# Shaping a minibinder for a Bacillales NADH pyrophosphatase

The starting design is a 65-residue, three-helix minibinder, modelled against NADH pyrophosphatase from Bacillales.

Target sequence: MERVDVVYALILDETEEKILMVQNIKHDNWSMPGGAVEAGETLTEAVIREAREETGLTIEAGDILAVNEAFMERFNHHTIFFTFMARVVGGEILIQDTETIADTAWMSIDEADKWMPYHKTGIRSLLEKAVPYTFQGVEKY

Starting binder: MEGLSKEEQLIKLREEFEDIMFESGQYVVVSQMSDEEFLDILKKLGALPKDVRSVAEKFEEVLNQ

Here is the predicted structure of the unmutated complex.
Amino acid sequence: MERVDVVYALILDETEEKILMVQNIKHDNWSMPGGAVEAGETLTEAVIREAREETGLTIEAGDILAVNEAFMERFNHHTIFFTFMARVVGGEILIQDTETIADTAWMSIDEADKWMPYHKTGIRSLLEKAVPYTFQGVEKY
Amino acid sequence: MEGLSKEEQLIKLREEFEDIMFESGQYVVVSQMSDEEFLDILKKLGALPKDVRSVAEKFEEVLNQ
């Protein structure tokens, strides 16, 4: 199977009561901004890039909220998913990936949970159990 | 779904859900869930997006044959 790393951003608003969601253009479901890590990217570079492409915002990625793993045989993927806590540090809402993303919305945490029932513990429990992410750099002498 | 057994129809509907999620950039594996657990997820989610609602309605209909 091909290894695919996927990143998601849980982008909190200033009140920390809402998160930014994106709507898929082909389907009418909502999810957190995110996507596959590209070759040569760190996890945080990937999640910052995906947020810009899907929302227009510049984010800062913080702690890890969840790590999930799946073997997706029909797609030939062994996928590990990293959900980052994030905050907005710049930009304005402007969808750049118009072929994939139809809309954005700030949703309460409870409303966002309804769109993602496969997170069995819910989003609030993720926020309570964050762990550090560190990029240690490149070994170079 | 003509010519498929009940069980084959339920599998096709699980695959349809997984395809919708994959095309949305959301990777959800439901093949090992029980029919009851999967139906519960479908009902929670299917109240919102139209495509998933269609799968939920068909899955429940087939399950009750």

Helix 1 sets Glu15, Glu18 and Asp19 around target Arg74 and rests Phe22 against target Met72, Phe75 and His77. The following loop reaches target Tyr8, Phe81 and Tyr118, while helix 2 lies across target Trp115 and Pro117. Target residues are always labelled as such; the rest are the binder's.

Every binding verdict here comes from scoring a predicted structure, so neither shapes nor outcomes are measured.

## Step 1: Position 27

Problem: What does p.Tyr27Gly do in the first loop?

Solution: It is predicted to improve binding and becomes the parent sequence, the running best. Tyrosine lies against target Val6, Met72 and Phe81, whereas glycine only grazes the last two. Contacts alone don't explain the gain; a smaller, more flexible residue may let the loop settle better.

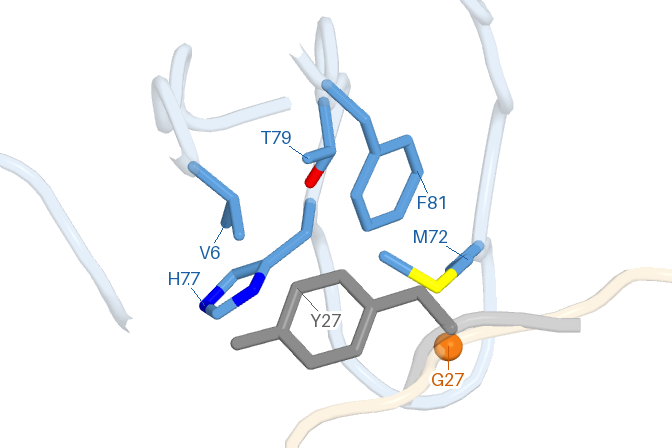
The p.Tyr27Gly site, old side chain gray and new residue orange, with target Val6, Met72 and Phe81 in blue. Here and below, any dashes link polar atoms that lie close in one sampled model; the discussion ignores those that don't recur across predictions.

## Step 2: Positions 25, 26 and 49

Problem: How do the loop mutations p.Gly25Met, p.Gln26Thr and p.Pro49His fare together?

Solution: The trio ranks higher and is carried forward. Met25 adds contact with target Thr100. Thr26 hydrogen-bonds to target Asn29 instead of target Tyr118, which it still touches. His49 keeps proline's neighbours and bonds to the backbone of target His27. No single mutation can take the credit.

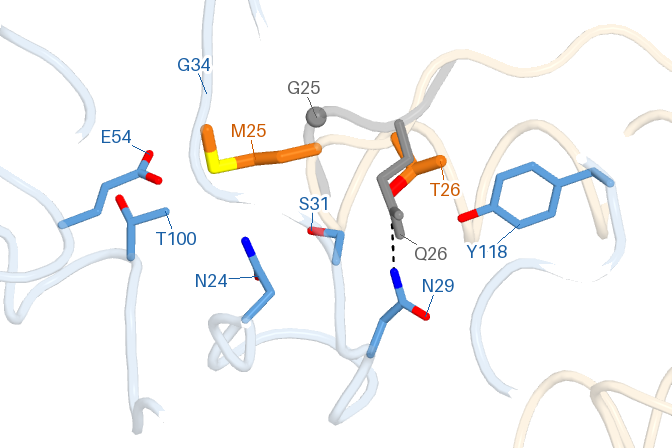
Mutations p.Gln26Thr and p.Gly25Met with target Asn29, Thr100 and Tyr118.

## Step 3: Positions 25 and 49

Problem: What follows from p.Met25Gly with p.His49Asn?

Solution: The pair is expected to help, giving a new parent sequence. Gly25 gives up methionine's contact with target Thr100 and the backbone bond to target Tyr8. Asn49 leaves target Trp115 but hydrogen-bonds to both target Asn29 and the backbone of target His27. A compact amide may suit this polar spot, though its effect isn't isolated.

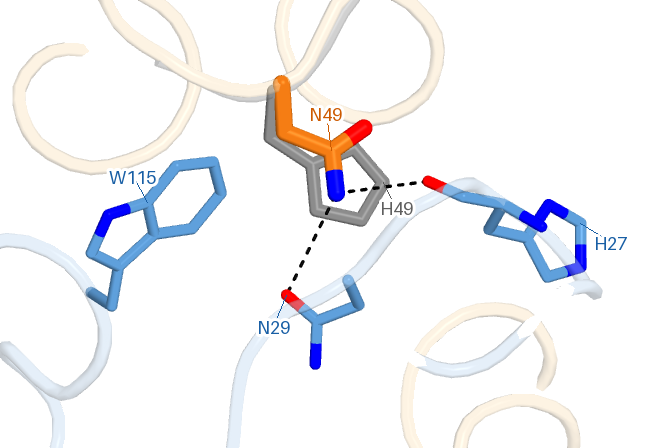
Mutation p.His49Asn with target His27, Asn29 and Trp115.

## Step 4: Position 48

Problem: Does p.Leu48Arg matter in helix 2?

Solution: The ranking hardly moves, so leucine stays. Both side chains lean on target Lys114 and Trp115. Arginine brings a positive charge close to that lysine, apparently at little net cost.

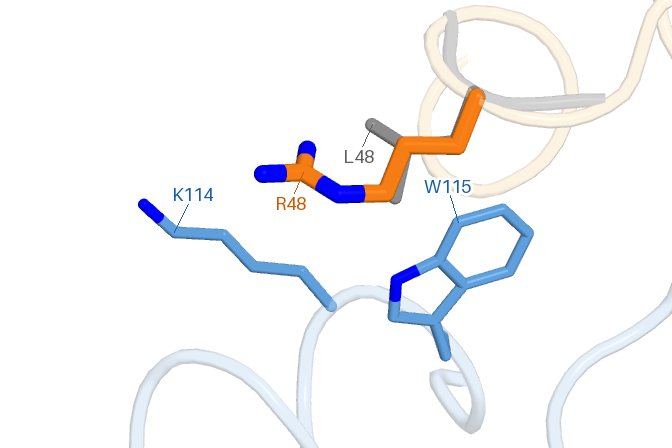
Mutation p.Leu48Arg beside target Lys114 and Trp115.

## Step 5: Position 50

Problem: What about p.Lys50Tyr in helix 3?

Solution: Predicted binding is essentially unchanged, and the parent sequence stands. Neither residue engages the target consistently. Asn49 loses its bond to target Asn29, which suggests that this bond is dispensable.

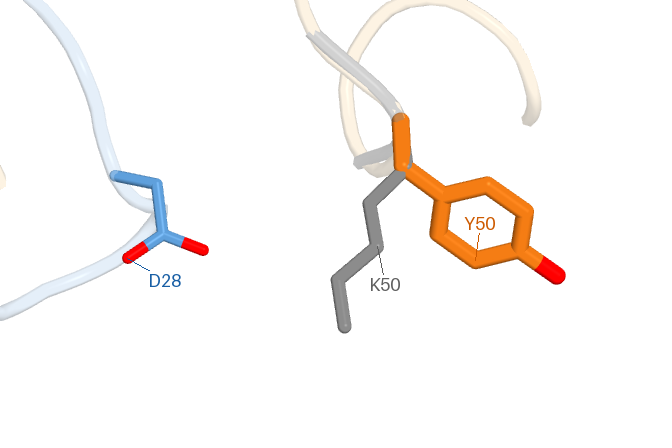
Mutation p.Lys50Tyr with target Asp28.

## Step 6: Positions 37 and 49

Problem: How does p.Glu37Trp in helix 2 combine with p.Asn49Leu?

Solution: The variant ranks far lower and is dropped. In the parent sequence, Glu37 skims target Lys120, and Asn49 makes hydrogen bonds that a leucine side chain cannot. The variant has no reliable placement on the target, so the cause remains uncertain.

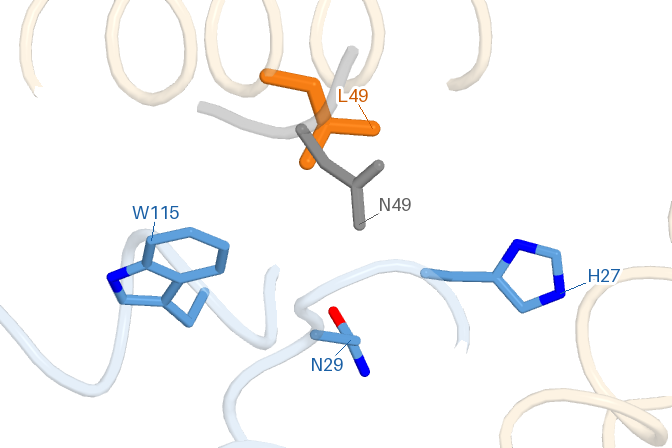
Mutation p.Asn49Leu, overlaid on the parent's pose, with target His27, Asn29 and Trp115.

## Step 7: Positions 23, 37 and 51

Problem: What happens with p.Glu23Tyr, p.Glu37Gln and p.Asp51His, one in each helix?

Solution: They are expected to hurt badly and are discarded. Glu23 and Asp51 both hydrogen-bond to target His27 in the parent sequence. Removing those acids might undo that anchorage, but the new complex is too uncertain to read contacts from.

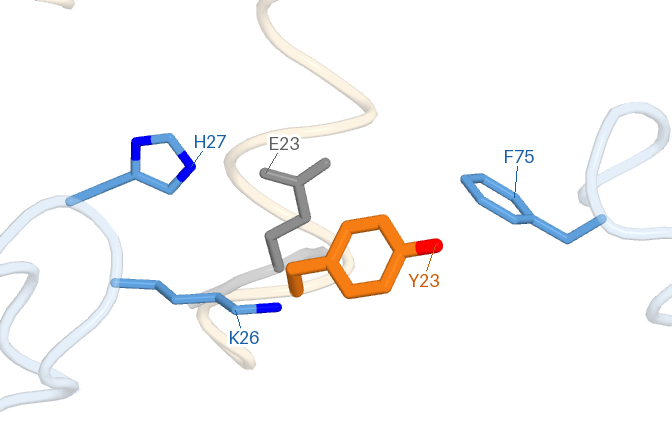
Mutation p.Glu23Tyr, overlaid on the parent's pose, with target Lys26, His27 and Phe75.

## Step 8: Position 45

Problem: How does helix 2 respond to p.Leu45Thr?

Solution: The design ranks lower, so leucine remains. Leucine spans target Trp115 and Pro117, while the shorter, more polar threonine merely brushes the proline. Lost hydrophobic contact is the likely cost.

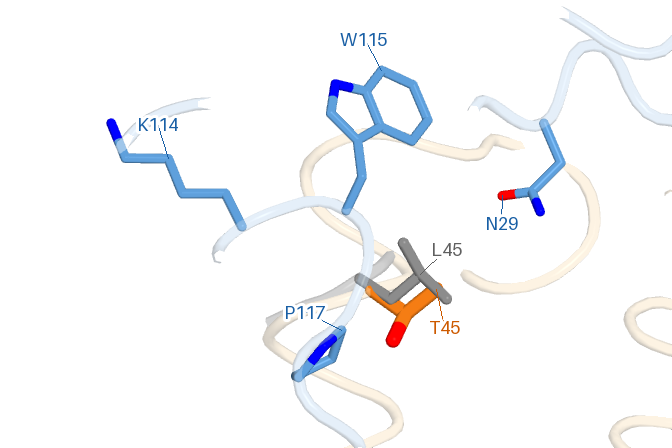
Mutation p.Leu45Thr with target Trp115 and Pro117.

## Step 9: Positions 27 and 49

Problem: What if p.Gly27Tyr and p.Asn49Pro restore two starting residues?

Solution: This is predicted to impair binding severely and is not kept. Tyr27 regains target Val6, Met72 and Phe81, but Phe22 loses target Met72 and Val29 loses target Ala70. Pro49 trades hydrogen bonds for contact with target Asn29 and Trp115. The tyrosine may crowd its neighbours, although either mutation could contribute.

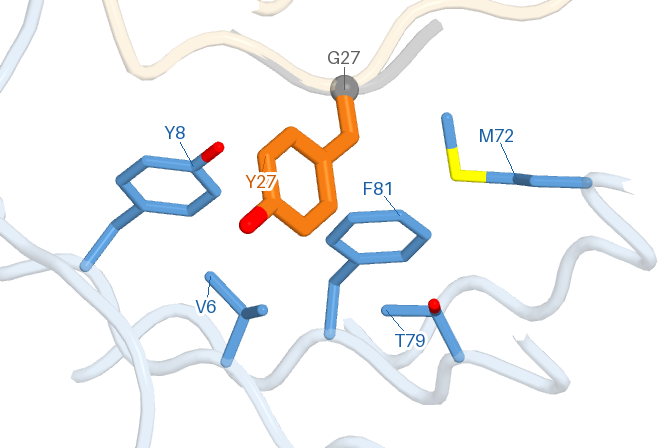
Mutation p.Gly27Tyr with target Val6, Tyr8, Met72 and Phe81.

## Step 10: Position 45

Problem: Where does p.Leu45Lys leave the design?

Solution: It ranks below the parent sequence, which stays. Lysine still touches target Pro117 and hydrogen-bonds to target Asn29 and the backbone of target Trp115, but no longer nestles against that tryptophan. Together with step 8, this suggests that nonpolar packing matters more here than added polar bonds.

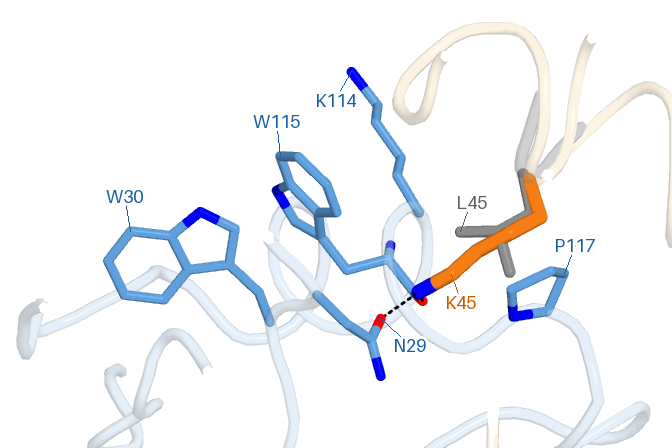
Mutation p.Leu45Lys with target Asn29, Trp115 and Pro117.

## Step 11: Position 18

Problem: What is the effect of p.Glu18Asp in helix 1?

Solution: It is expected to hurt, and glutamate is retained. Glu18 forms a salt bridge with target Arg74, which aspartate scarcely reaches. The charge is the same, but the side chain is probably one carbon too short.

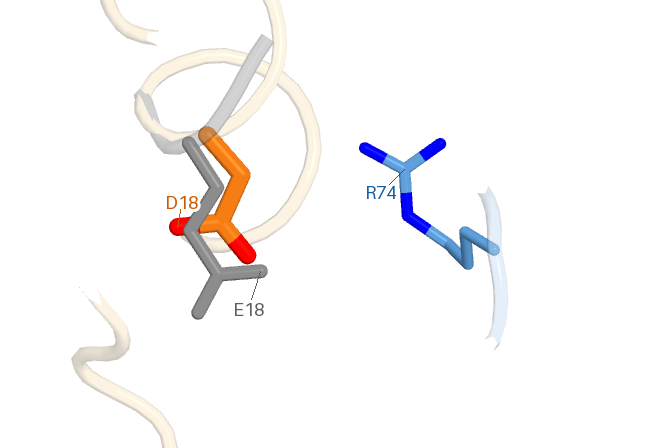
Mutation p.Glu18Asp with target Arg74.

## Step 12: Positions 15, 19 and 27

Problem: How do p.Glu15Gln, p.Asp19Thr and p.Gly27Phe perform?

Solution: They rank lower and are set aside. Gln15 and Thr19 hydrogen-bond to target Arg74 but lose the acids' salt bridges. Phe27 covers target Val6, Met72 and Phe81 without glycine's backbone bond to target Tyr8, while Phe22 and Val29 lose the same contacts as in step 9. Lost charge, added bulk or both may be responsible.

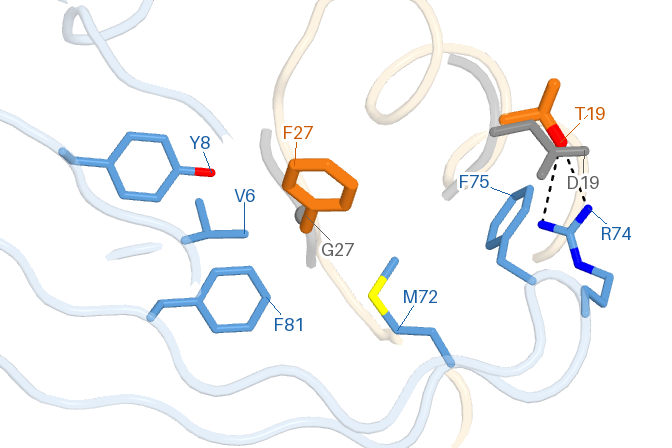
Mutations p.Gly27Phe and p.Asp19Thr with target Tyr8, Met72, Arg74 and Phe81.

## Step 13: Positions 26, 29 and 41

Problem: What comes of p.Thr26Ser and p.Val29Ser in the loop, plus p.Ile41Leu in helix 2?

Solution: The set is predicted to impair binding and is left behind. Ser26 gains hydrogen bonds to target Asn29 and Tyr118, and Leu41 reaches target Tyr118 as well as Pro117. However, Ser29 nearly loses valine's contact with target Ala70, Phe22 leaves target Met72, and Gly27 releases target Tyr8. Those losses may outweigh the gains.

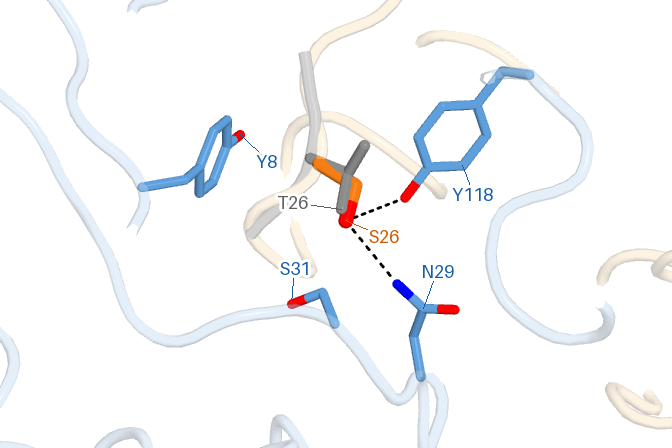
Mutation p.Thr26Ser with target Asn29, Ser31 and Tyr118.

## Step 14: Position 15

Problem: What does p.Glu15Gln do alone?

Solution: It ranks about level, leaving the parent sequence in place. Glutamine loses the salt bridge to target Arg74 but preserves the packing and backbone hydrogen bond. This charge seems optional, so its loss alone is unlikely to explain step 12.

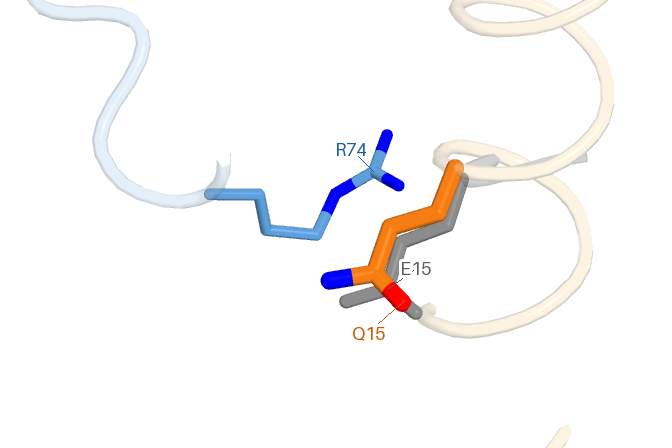
Mutation p.Glu15Gln with target Arg74.

## Step 15: Position 22

Problem: How does p.Phe22Gly play out in helix 1?

Solution: It ranks much lower and is rejected. The ring sits against target Met72 and Phe75, whereas glycine hardly meets the latter. The binder shifts, breaking hydrogen bonds from Glu15 to target Arg74 and from Glu23 to target His27. Phe22 appears to anchor the helix, which glycine may also destabilize.

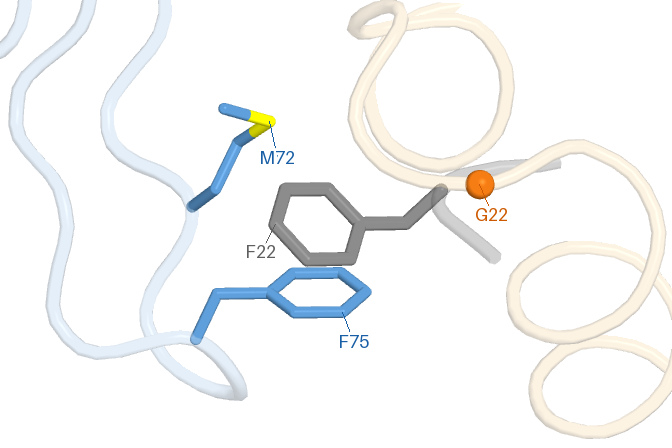
Mutation p.Phe22Gly with target Met72 and Phe75.

## Step 16: Positions 26, 48 and 49

Problem: What results from p.Thr26Gln, p.Leu48Asn and p.Asn49Ser?

Solution: A large loss of binding is predicted, so none is kept. Gln26 touches target Ser31 and bonds to target Tyr118, Asn48 loses target Lys114, and Ser49 bonds to target Asp28 in place of target His27 and Asn29. Ser24 also loses its packing against target Asn24, His27 and Asn29, suggesting a wider disturbance that cannot be pinned on one mutation.

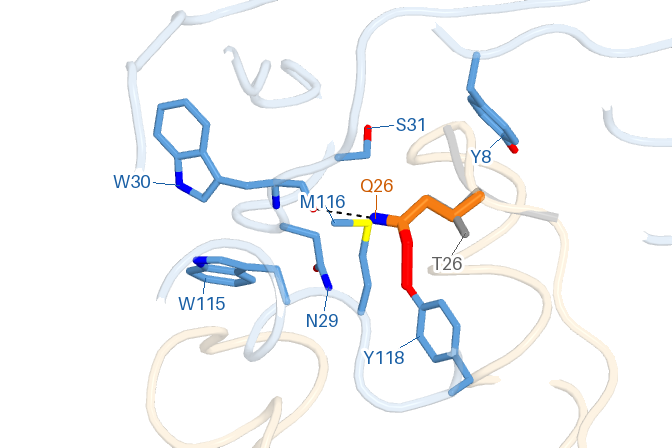
Mutation p.Thr26Gln with target Asn29, Ser31 and Tyr118.

## Step 17: Positions 27 and 41

Problem: How do p.Gly27Tyr and p.Ile41Phe work together?

Solution: They are expected to hurt greatly and are not adopted. Tyr27 exchanges the backbone bond to target Tyr8 for contacts with target Met72, His77, Thr79 and Phe81. Phe41 keeps target Pro117 and adds target Tyr118. Again Phe22 loses target Met72 and Val29 loses target Ala70, consistent with crowding at position 27, though Phe41 may share the blame.

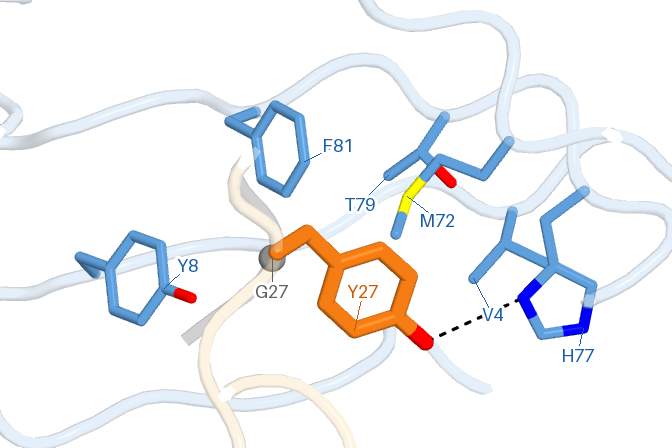
Mutation p.Gly27Tyr with target Met72, His77, Thr79 and Phe81.

## The resulting design

The best design comes from step 3 and ranks far above the start, with a confidently predicted interface. Its net mutations are p.Gln26Thr, p.Tyr27Gly and p.Pro49Asn.

Final binder: MEGLSKEEQLIKLREEFEDIMFESGTGVVVSQMSDEEFLDILKKLGALNKDVRSVAEKFEEVLNQ

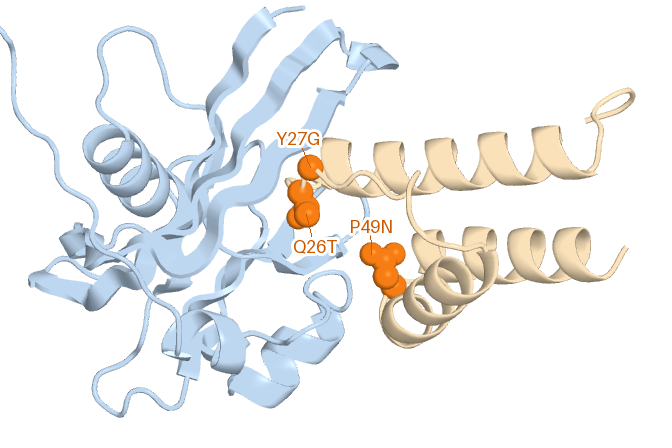
The final complex, target pale blue and binder pale orange, with side chains that differ from the start as orange spheres.

## What this target wants

The predictions favor two hydrophobic anchors: an aromatic ring at position 22 against target Met72 and Phe75, and leucine at 45 against target Trp115 and Pro117. Beside target Arg74, they favor glutamate's reach at 18. Asp19 also pairs with that arginine, while the charge at 15 appears optional.

In the loops, glycine at 27 has the clearest support. Thr26 against target Tyr118, Val29 against target Ala70, and Glu23, Asn49 and Asp51 around target His27 all belong to the favored interface, though their evidence comes from combined mutations. Arginine at 48 and tyrosine at 50 are tolerated.

The predictions argue against aromatic bulk at 27, stripping the ring from 22, shortening 18 and making 45 polar. A new contact is best judged alongside what the neighbouring residues give up.